# Binding the helical face of a bacterial DUF1320 protein

A lone phenylalanine stands out at this site on a bacterial DUF1320 domain-containing protein. It lies on a helix beside small alanines and valines, with charged side chains and the start of the chain nearby. The starting minibinder, 65 residues long, meets this surface with two helices. All structures are models, and whether a change helps or harms binding is a computed prediction, unconfirmed by measurement.

Target sequence: MSATFAALADVLARYPNEATILAANEETRERDDARIEASLVDASAEMRVVLFARYSRAELERVDDDSREALRIYATDIALYRVALSFGRGNERVKERYDIAIKRLEAIAAGKGALTFDGPGGGGLPGGGQPGEPSSVGPAEPIVVAPDRLFTRHRMRGL

Starting binder: SEAEEDYAELALMLRLARRKLQNLEDEARRNGGIMPESRRELYRALKITEAKTIAEMEAIERAAQ

Co-folded model of the target and the binder:
Amino acid sequence: MSATFAALADVLARYPNEATILAANEETRERDDARIEASLVDASAEMRVVLFARYSRAELERVDDDSREALRIYATDIALYRVALSFGRGNERVKERYDIAIKRLEAIAAGKGALTFDGPGGGGLPGGGQPGEPSSVGPAEPIVVAPDRLFTRHRMRGL
Amino acid sequence: SEAEEDYAELALMLRLARRKLQNLEDEARRNGGIMPESRRELYRALKITEAKTIAEMEAIERAAQ
């Protein structure tokens, strides 16, 4: 299994007070670090699923420092929301950060941004040899085929 | 083996992609069949991931024959 994009130390460096409050054990009032770490594993998996639309698994292992820092921030924000939900403590602030992180990842996957990679030609080049398409979305996915009244309940199922 | 580990990771990715797709479809169904633009971008990425993951798993299966 691939490594996580962020570790517990990253969450605590960015959100020391918020992480402690949101992940506090109900009985001991101590921060549940194991739950935060589990949420970081889940966050990385969620991110890889989105990014795989554009990048191979091998490419994701060799992102450069700039891209790794961006992914670390997204993973931290996603994990904090996930751990908050696991305790029933979701709130608008952590949800907004989660939504923004996901939106940025999907923009990267759609070619509206790019990861950059280490390697002989990797000095800031997108995709390390498979740059994203400069055009918008790739060949037309089955967009909602102009739905018409005869089968309006048949929606995005064919995508 | 390396092929077995790759296959296991792909299988996990496929399960996660399908769960997220199902959640988005259910959300749209609750919203009268309408999916907001932000959800559509995620939905498209997940459909691509699903297809790529299936294709890579099939390639591993063929190589193992």
């Amino acid at each position: 299994m691939s490594a996580t994009f962020a570790a517990l130390a990253d969450v605590l460096a960015r959100y020391p007070n918020e992480a402690t409050i949101l992940a506090a054990n109900e009985e001991t009032r101590e921060r549940d670090d194991a739950r935060i770490e589990a949420s970081l594993v889940d966050a990385s998996a969620e991110m890889r699923v989105v990014l795989f639309a554009r990048y191979s698994r091998a490419e994701l292992e060799r992102v450069d420092d700039d891209s790794r820092e961006a992914l670390r921030i997204y993973a931290t924000d996603i994990a904090l929301y996930r751990v908050a939900l696991s305790f029933g403590r979701g709130n608008e602030r952590v949800k907004e950060r989660y939504d923004i992180a996901i939106k940025r990842l999907e923009a990267i996957a759609a070619g509206k941004g790019a990861l950059t990679f280490d390697g002989p030609g990797g000095g800031g080049l997108p995709g390390g040899g498979q740059p994203g398409e400069p055009s918008s979305v790739g060949p037309a996915e089955p967009i909602v085929v102009a739905p018409d009244r005869l089968f309006t309940r048949h929606r995005m199922r064919g995508l | 083996s390396e092929a077995e580990e790759d296959y296991a990771e792909l299988a996990l990715m496929l399960r996660l992609a399908r769960r997220k797709l199902q959640n988005l479809e259910d959300e749209a169904r609750r919203n009268g069949g309408i999916m907001p633009e932000s959800r559509r971008e995620l939905y498209r990425a997940l459909k691509i991931t699903e297809a790529k993951t299936i294709a890579e798993m099939e390639a591993i299966e063929r190589a193992a024959q």

Replacements are always in the binder, and target residues are identified as such. Each design is built on the best design so far and compared with it.

## L46K

L46, on helix 2, only grazes target V49. Replacing it with lysine is predicted to be strongly deleterious, and the variant has no reliable binding pose. So slight a contact does not explain the result, although leucine may support the binder's own helix packing, where a charge would be costly. L46 stays.

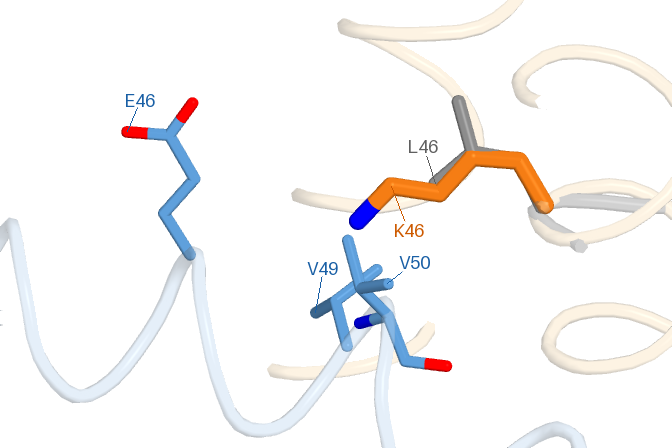
L46K beside target E46, V49 and V50, with the old side chain in gray, the new one in orange and target residues in blue. Each close-up shows one of several predicted models, with close polar atoms joined by dashes; the text follows the consensus of the predictions, so the two can differ.

## E9D

E9, on helix 1, rests against target M1, hydrogen-bonds to target S2 and forms a salt bridge with target R57. Shortening it to aspartate is predicted to be deleterious. The binder shifts, and D9 touches target M1 and hydrogen-bonds to its backbone, but loses the other partners. The charge is unchanged, so glutamate's extra methylene probably supplies necessary reach. E9 is retained.

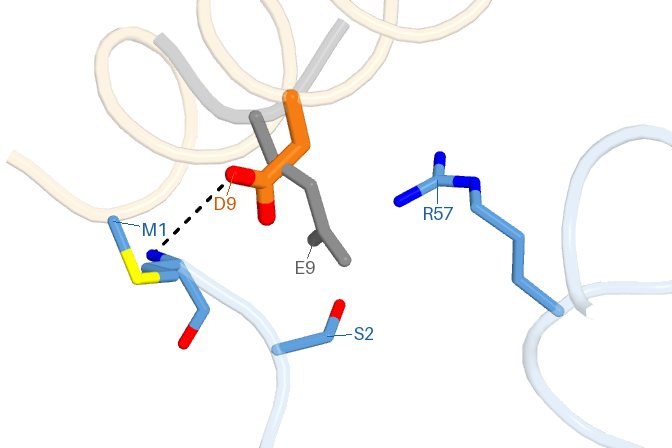
E9D with target M1, S2 and R57.

## L16M/K47L

L16, on helix 1, lies against target A45 and V49, whereas K47, on helix 2, has no lasting target contact. Together the replacements are predicted to be strongly deleterious. The binder adopts a different pose, with L47 against target A45 and R48 and M16 disengaged. A new hydrophobic spot may favor a competing orientation, but the two effects cannot be separated. Neither replacement is kept.

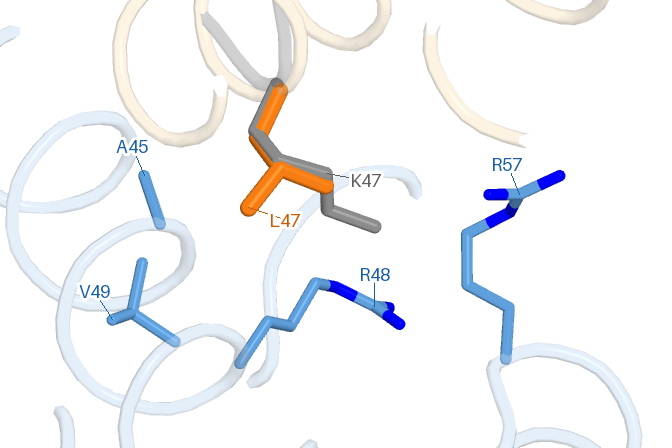
K47L with target A45, R48, V49 and R57.

## M13Q/E56I

M13, on helix 1, contacts target F52 and R57. E56, on helix 2, lies against the same phenylalanine and pairs with the arginine's charge. The prediction for this design is strongly deleterious, and no dependable pose emerges. Glutamine brings a polar amide to a nonpolar contact, while isoleucine cannot form a salt bridge. Either could be responsible, and both are discarded.

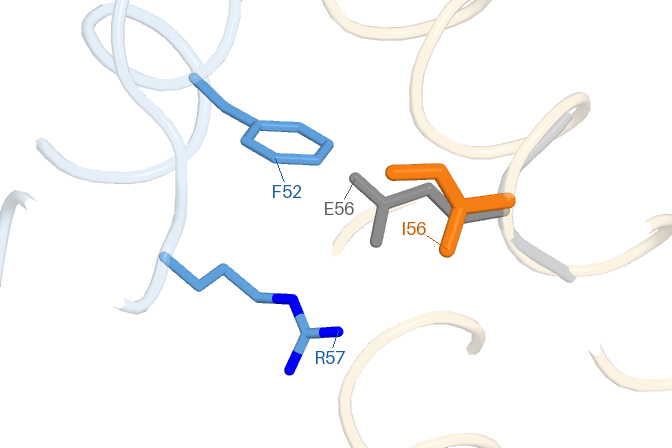
E56I next to target F52 and R57.

## L10Q

L10, a helical turn before M13, also rests on target F52 and R57. Glutamine here is predicted to be strongly deleterious. Q10 only brushes those residues, and as the binder shifts, L12 loses target M1 and K20 loses its packing against target E46. Leucine likely suits the aromatic ring and the arginine's aliphatic stem better than an amide does, helping to seat the whole helix. It remains in place.

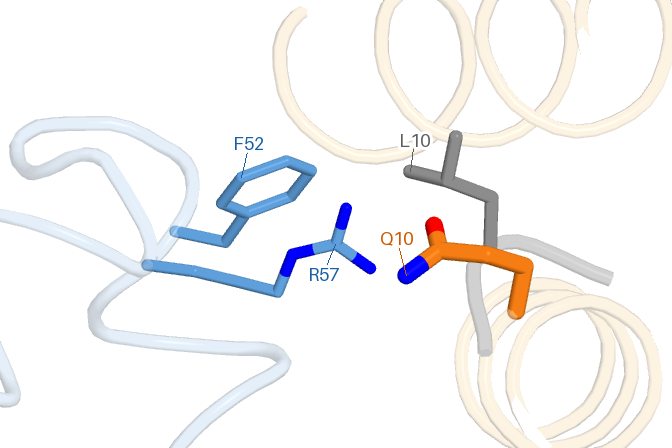
L10Q alongside target F52 and R57.

## R29K/A45G

R29, on helix 1, makes no persistent target contact, and binder A45, on helix 2, lightly touches target A53 and A109. This pair is predicted to be beneficial and becomes the best design so far. K29 also lacks a steady partner, while G45 just reaches target A53. In the shifted pose, L16 gains target E46 but leaves target V49, and L12 leaves target M1. Removing a methyl group may let the helices settle differently, but the contacts offer no clear explanation and neither replacement can be credited alone.

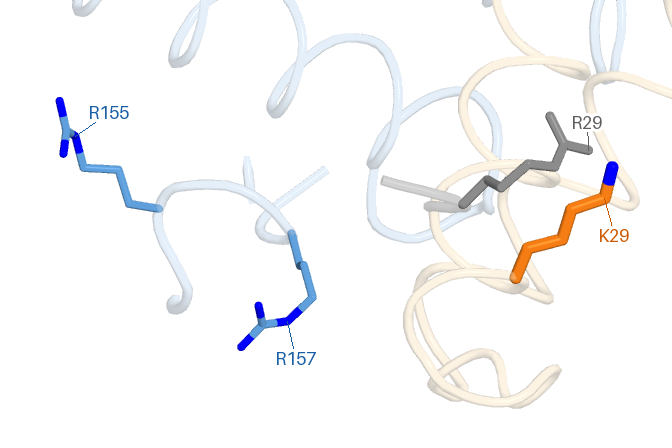
R29K with target R155 and R157.

## M13F

In the new pose, M13 fits against target R48, V49 and F52. Phenylalanine is predicted to be strongly deleterious, leaving no trustworthy pose. Hydrophobicity alone thus seems insufficient: flexible methionine can probably thread between these residues where a rigid ring cannot. M13 is kept.

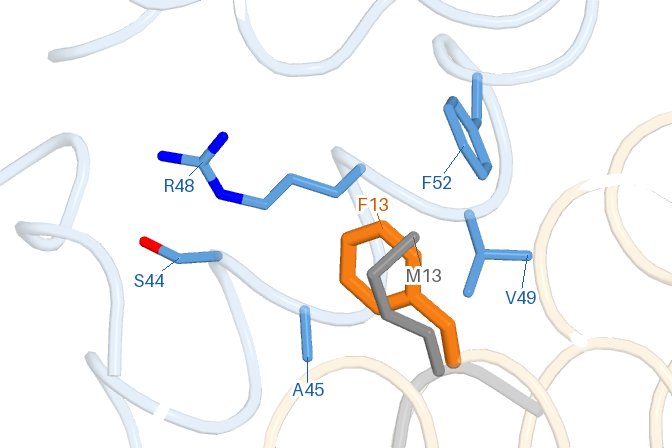
M13F among target S44, A45, R48, V49 and F52.

## T49F/E56D

T49, on helix 2, hydrogen-bonds to the backbone of target V49 and A53 and contacts target V49 and F52. E56 still engages target F52 and R57. The combination is predicted to be strongly deleterious. In a different pose, F49 touches target F52 without the hydrogen bonds, and D56 has no stable contact. The ring may be too large for so close an approach, and aspartate may be too short for the salt bridge. Both are dropped.

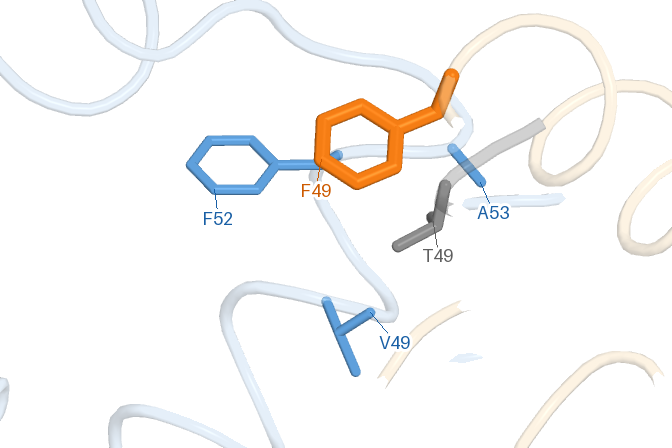
T49F facing target V49, F52 and A53.

## L42N/T49Y

L42, on helix 2, leans on target E106, and T49 sits against the target backbone beside V49 and A53. Asparagine and tyrosine at these positions are predicted to be strongly deleterious, with no credible pose. A second aromatic residue at position 49 strengthens the suspicion of crowding, although the polar replacement at 42 may contribute. The best design so far is unchanged.

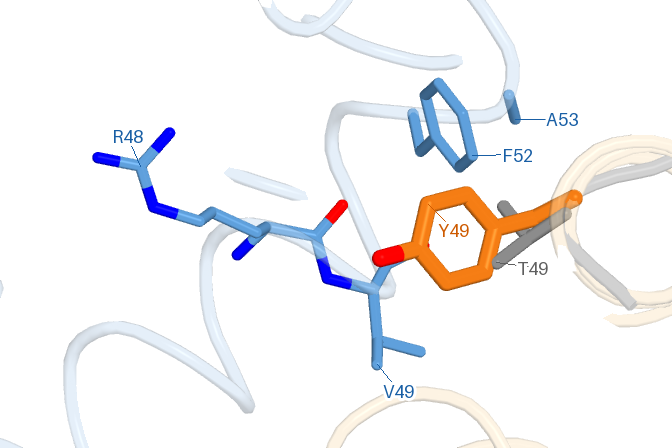
T49Y with target R48, V49, F52 and A53.

## L16K/G45V

L16 now contacts target A45 and E46, while G45 lies at the edge of target A53. Replacing both is predicted to be neutral. K16 keeps only target A45, and binder V45 meets target V50, A53 and A109. With the accompanying shift, the backbone of binder S38 hydrogen-bonds to target K103 and binder K52 reaches target A53, but E9 loses a salt bridge to target R48 and L12 leaves target A45. Gains on helix 2 may offset losses on helix 1. The pair is not carried forward.

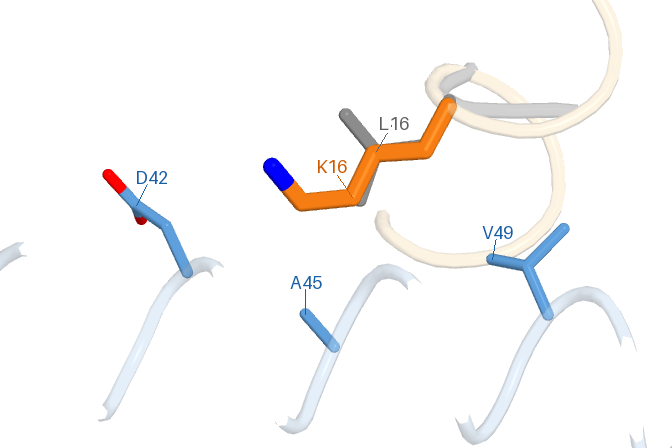
L16K near target D42, A45 and V49.

## L42A

Here L42, which rests on target E106, is trimmed to alanine. The replacement is predicted to be beneficial and joins the best design so far. A42 keeps the contact, and the pose shifts so that binder E25 and A28 meet target V145, with a backbone hydrogen bond from binder G33 to that same valine. Leucine's bulk appears unnecessary beside the charged glutamate, and removing it may allow a closer fit.

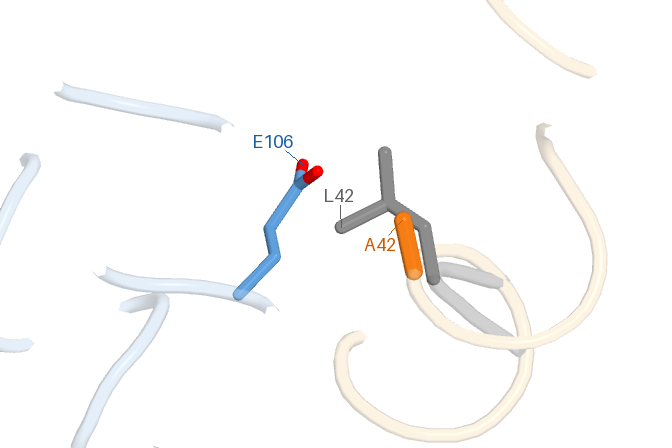
L42A opposite target E106.

## Y43V/E56Q

Y43, on helix 2, now contacts target I143, and E56 retains its place against target F52 and R57. This design is predicted to be strongly deleterious. V43 has no lasting target contact, Q56 barely reaches its former partners, and the shift costs E9 its packing on target M1 and S2 and a backbone hydrogen bond to the serine. Glutamine preserves length but not charge, which points to the salt bridge, though losing the tyrosine could matter as much. Neither replacement is adopted.

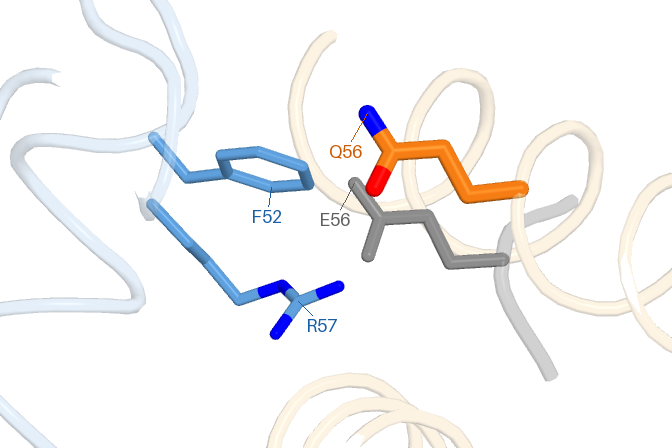
E56Q with target F52 and R57.

## D6R/E9R

On helix 1, D6 forms a salt bridge with target R57. E9 pairs with target R48 and R57, besides contacting target M1 and hydrogen-bonding to target S2. Reversing both charges is predicted to be strongly deleterious, and no reliable pose is found. Repulsion between binder and target arginines is the likely cause, though each position's share is unknown. Both acids stay.

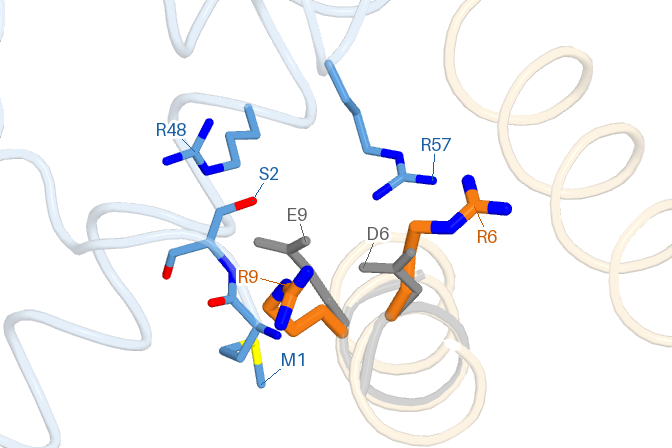
D6R and E9R with target M1, S2, R48 and R57.

## L16I/T49A

At this stage L16 contacts target A45, while T49 still lies against target V49 and F52 and hydrogen-bonds to the target backbone. The two replacements are predicted to be beneficial, giving a new best design so far. I16 spans target A45, E46 and V49, and binder A49 rests on target V49. M13 also gains target R57, and A17 gains target V49. Threonine's hydrogen bonds are therefore dispensable in this combination. A smaller residue at 49 may let helix 1 draw closer, consistent with the aromatic variants, but isoleucine's branched shape could equally supply the gain.

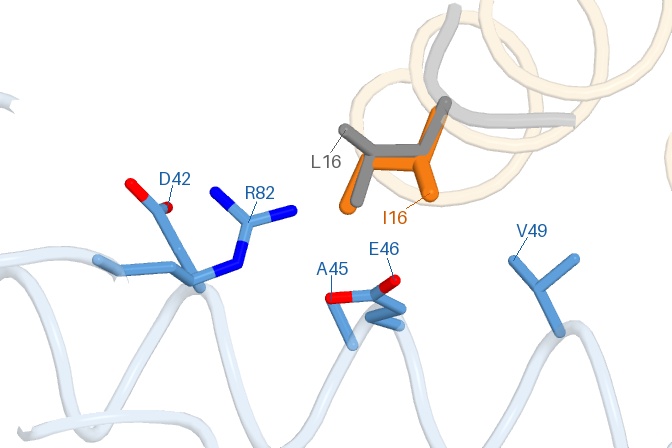
L16I with target D42, A45, E46, V49 and R82.

## E5G

E5, near the start of helix 1, makes only glancing contact with target M1. Glycine is predicted to be neutral. G5 forms a backbone-to-backbone hydrogen bond with that methionine, but a bond to a presumably mobile chain end may be worth little, and glycine tends to weaken helices. E5 is retained.

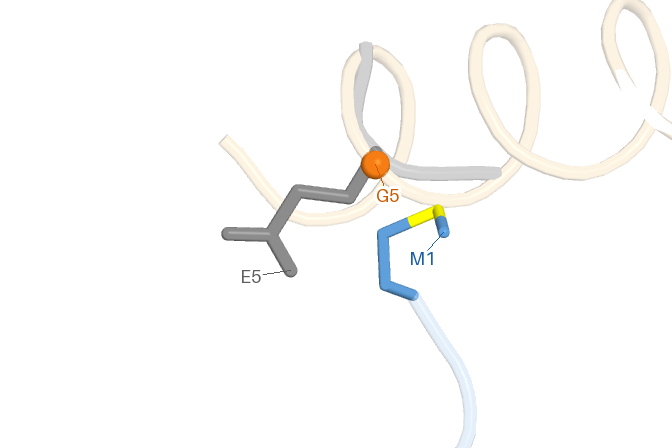
E5G beside target M1.

## D6E

D6 pairs with the charge of target R57. Lengthening it to glutamate is predicted to be neutral. E6 preserves the salt bridge and also lies against the arginine, while M13 gains target A45. Unlike position 9, this position appears to accept either acid. D6 stays.

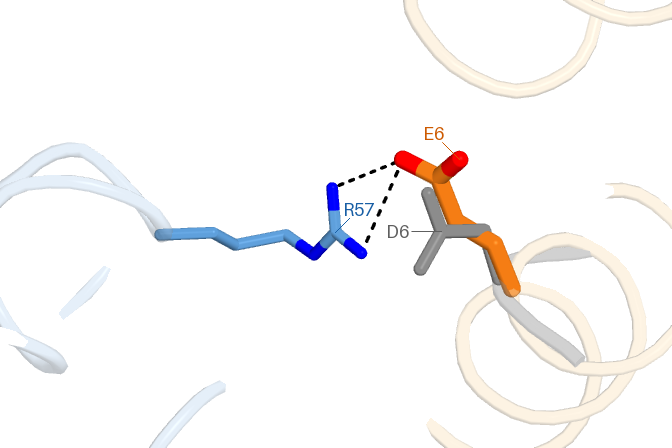
D6E with target R57.

## The resulting binder

The best design overall carries L16I/R29K/L42A/A45G/T49A. It is predicted to bind far better than the starting design, and its interface is modelled with confidence.

Final binder: SEAEEDYAELALMLRIARRKLQNLEDEAKRNGGIMPESRREAYRGLKIAEAKTIAEMEAIERAAQ

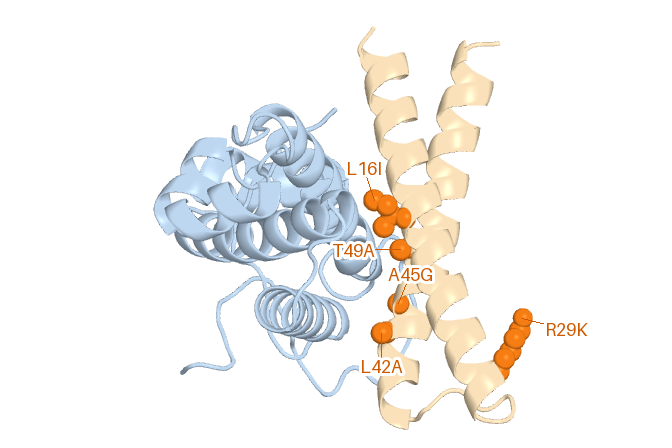
The final complex, with the target in pale blue, the binder in pale orange and side chains that differ from the start as orange spheres.

## What the target wants from a binder

The predictions favor acidic side chains around target R57, supplied by binder positions 6, 9 and 56. Either acid serves at 6, whereas 9 prefers glutamate, which also reaches target S2 and R48. Glutamate appears preferable at 56, although it was only replaced alongside other residues. Further salt bridges join binder K20 to target E46 and binder E41 to target K112, but neither was tested.

Across target A45, V49, F52 and the arginine stems, the models favor nonaromatic hydrophobic residues: leucine at 10, methionine at 13 and, less certainly, isoleucine at 16. Helix 2 seems to benefit from small side chains, with alanine at 42 the clearest case. Alanine at 49 and glycine at 45 are supported only in pairs, and valine at 45 is tolerated with L16K.

The predictions argue against reversing the acidic charges, shortening E9, placing glutamine at 10 or lysine at 46, and putting an aromatic ring at 13 or, probably, at 49.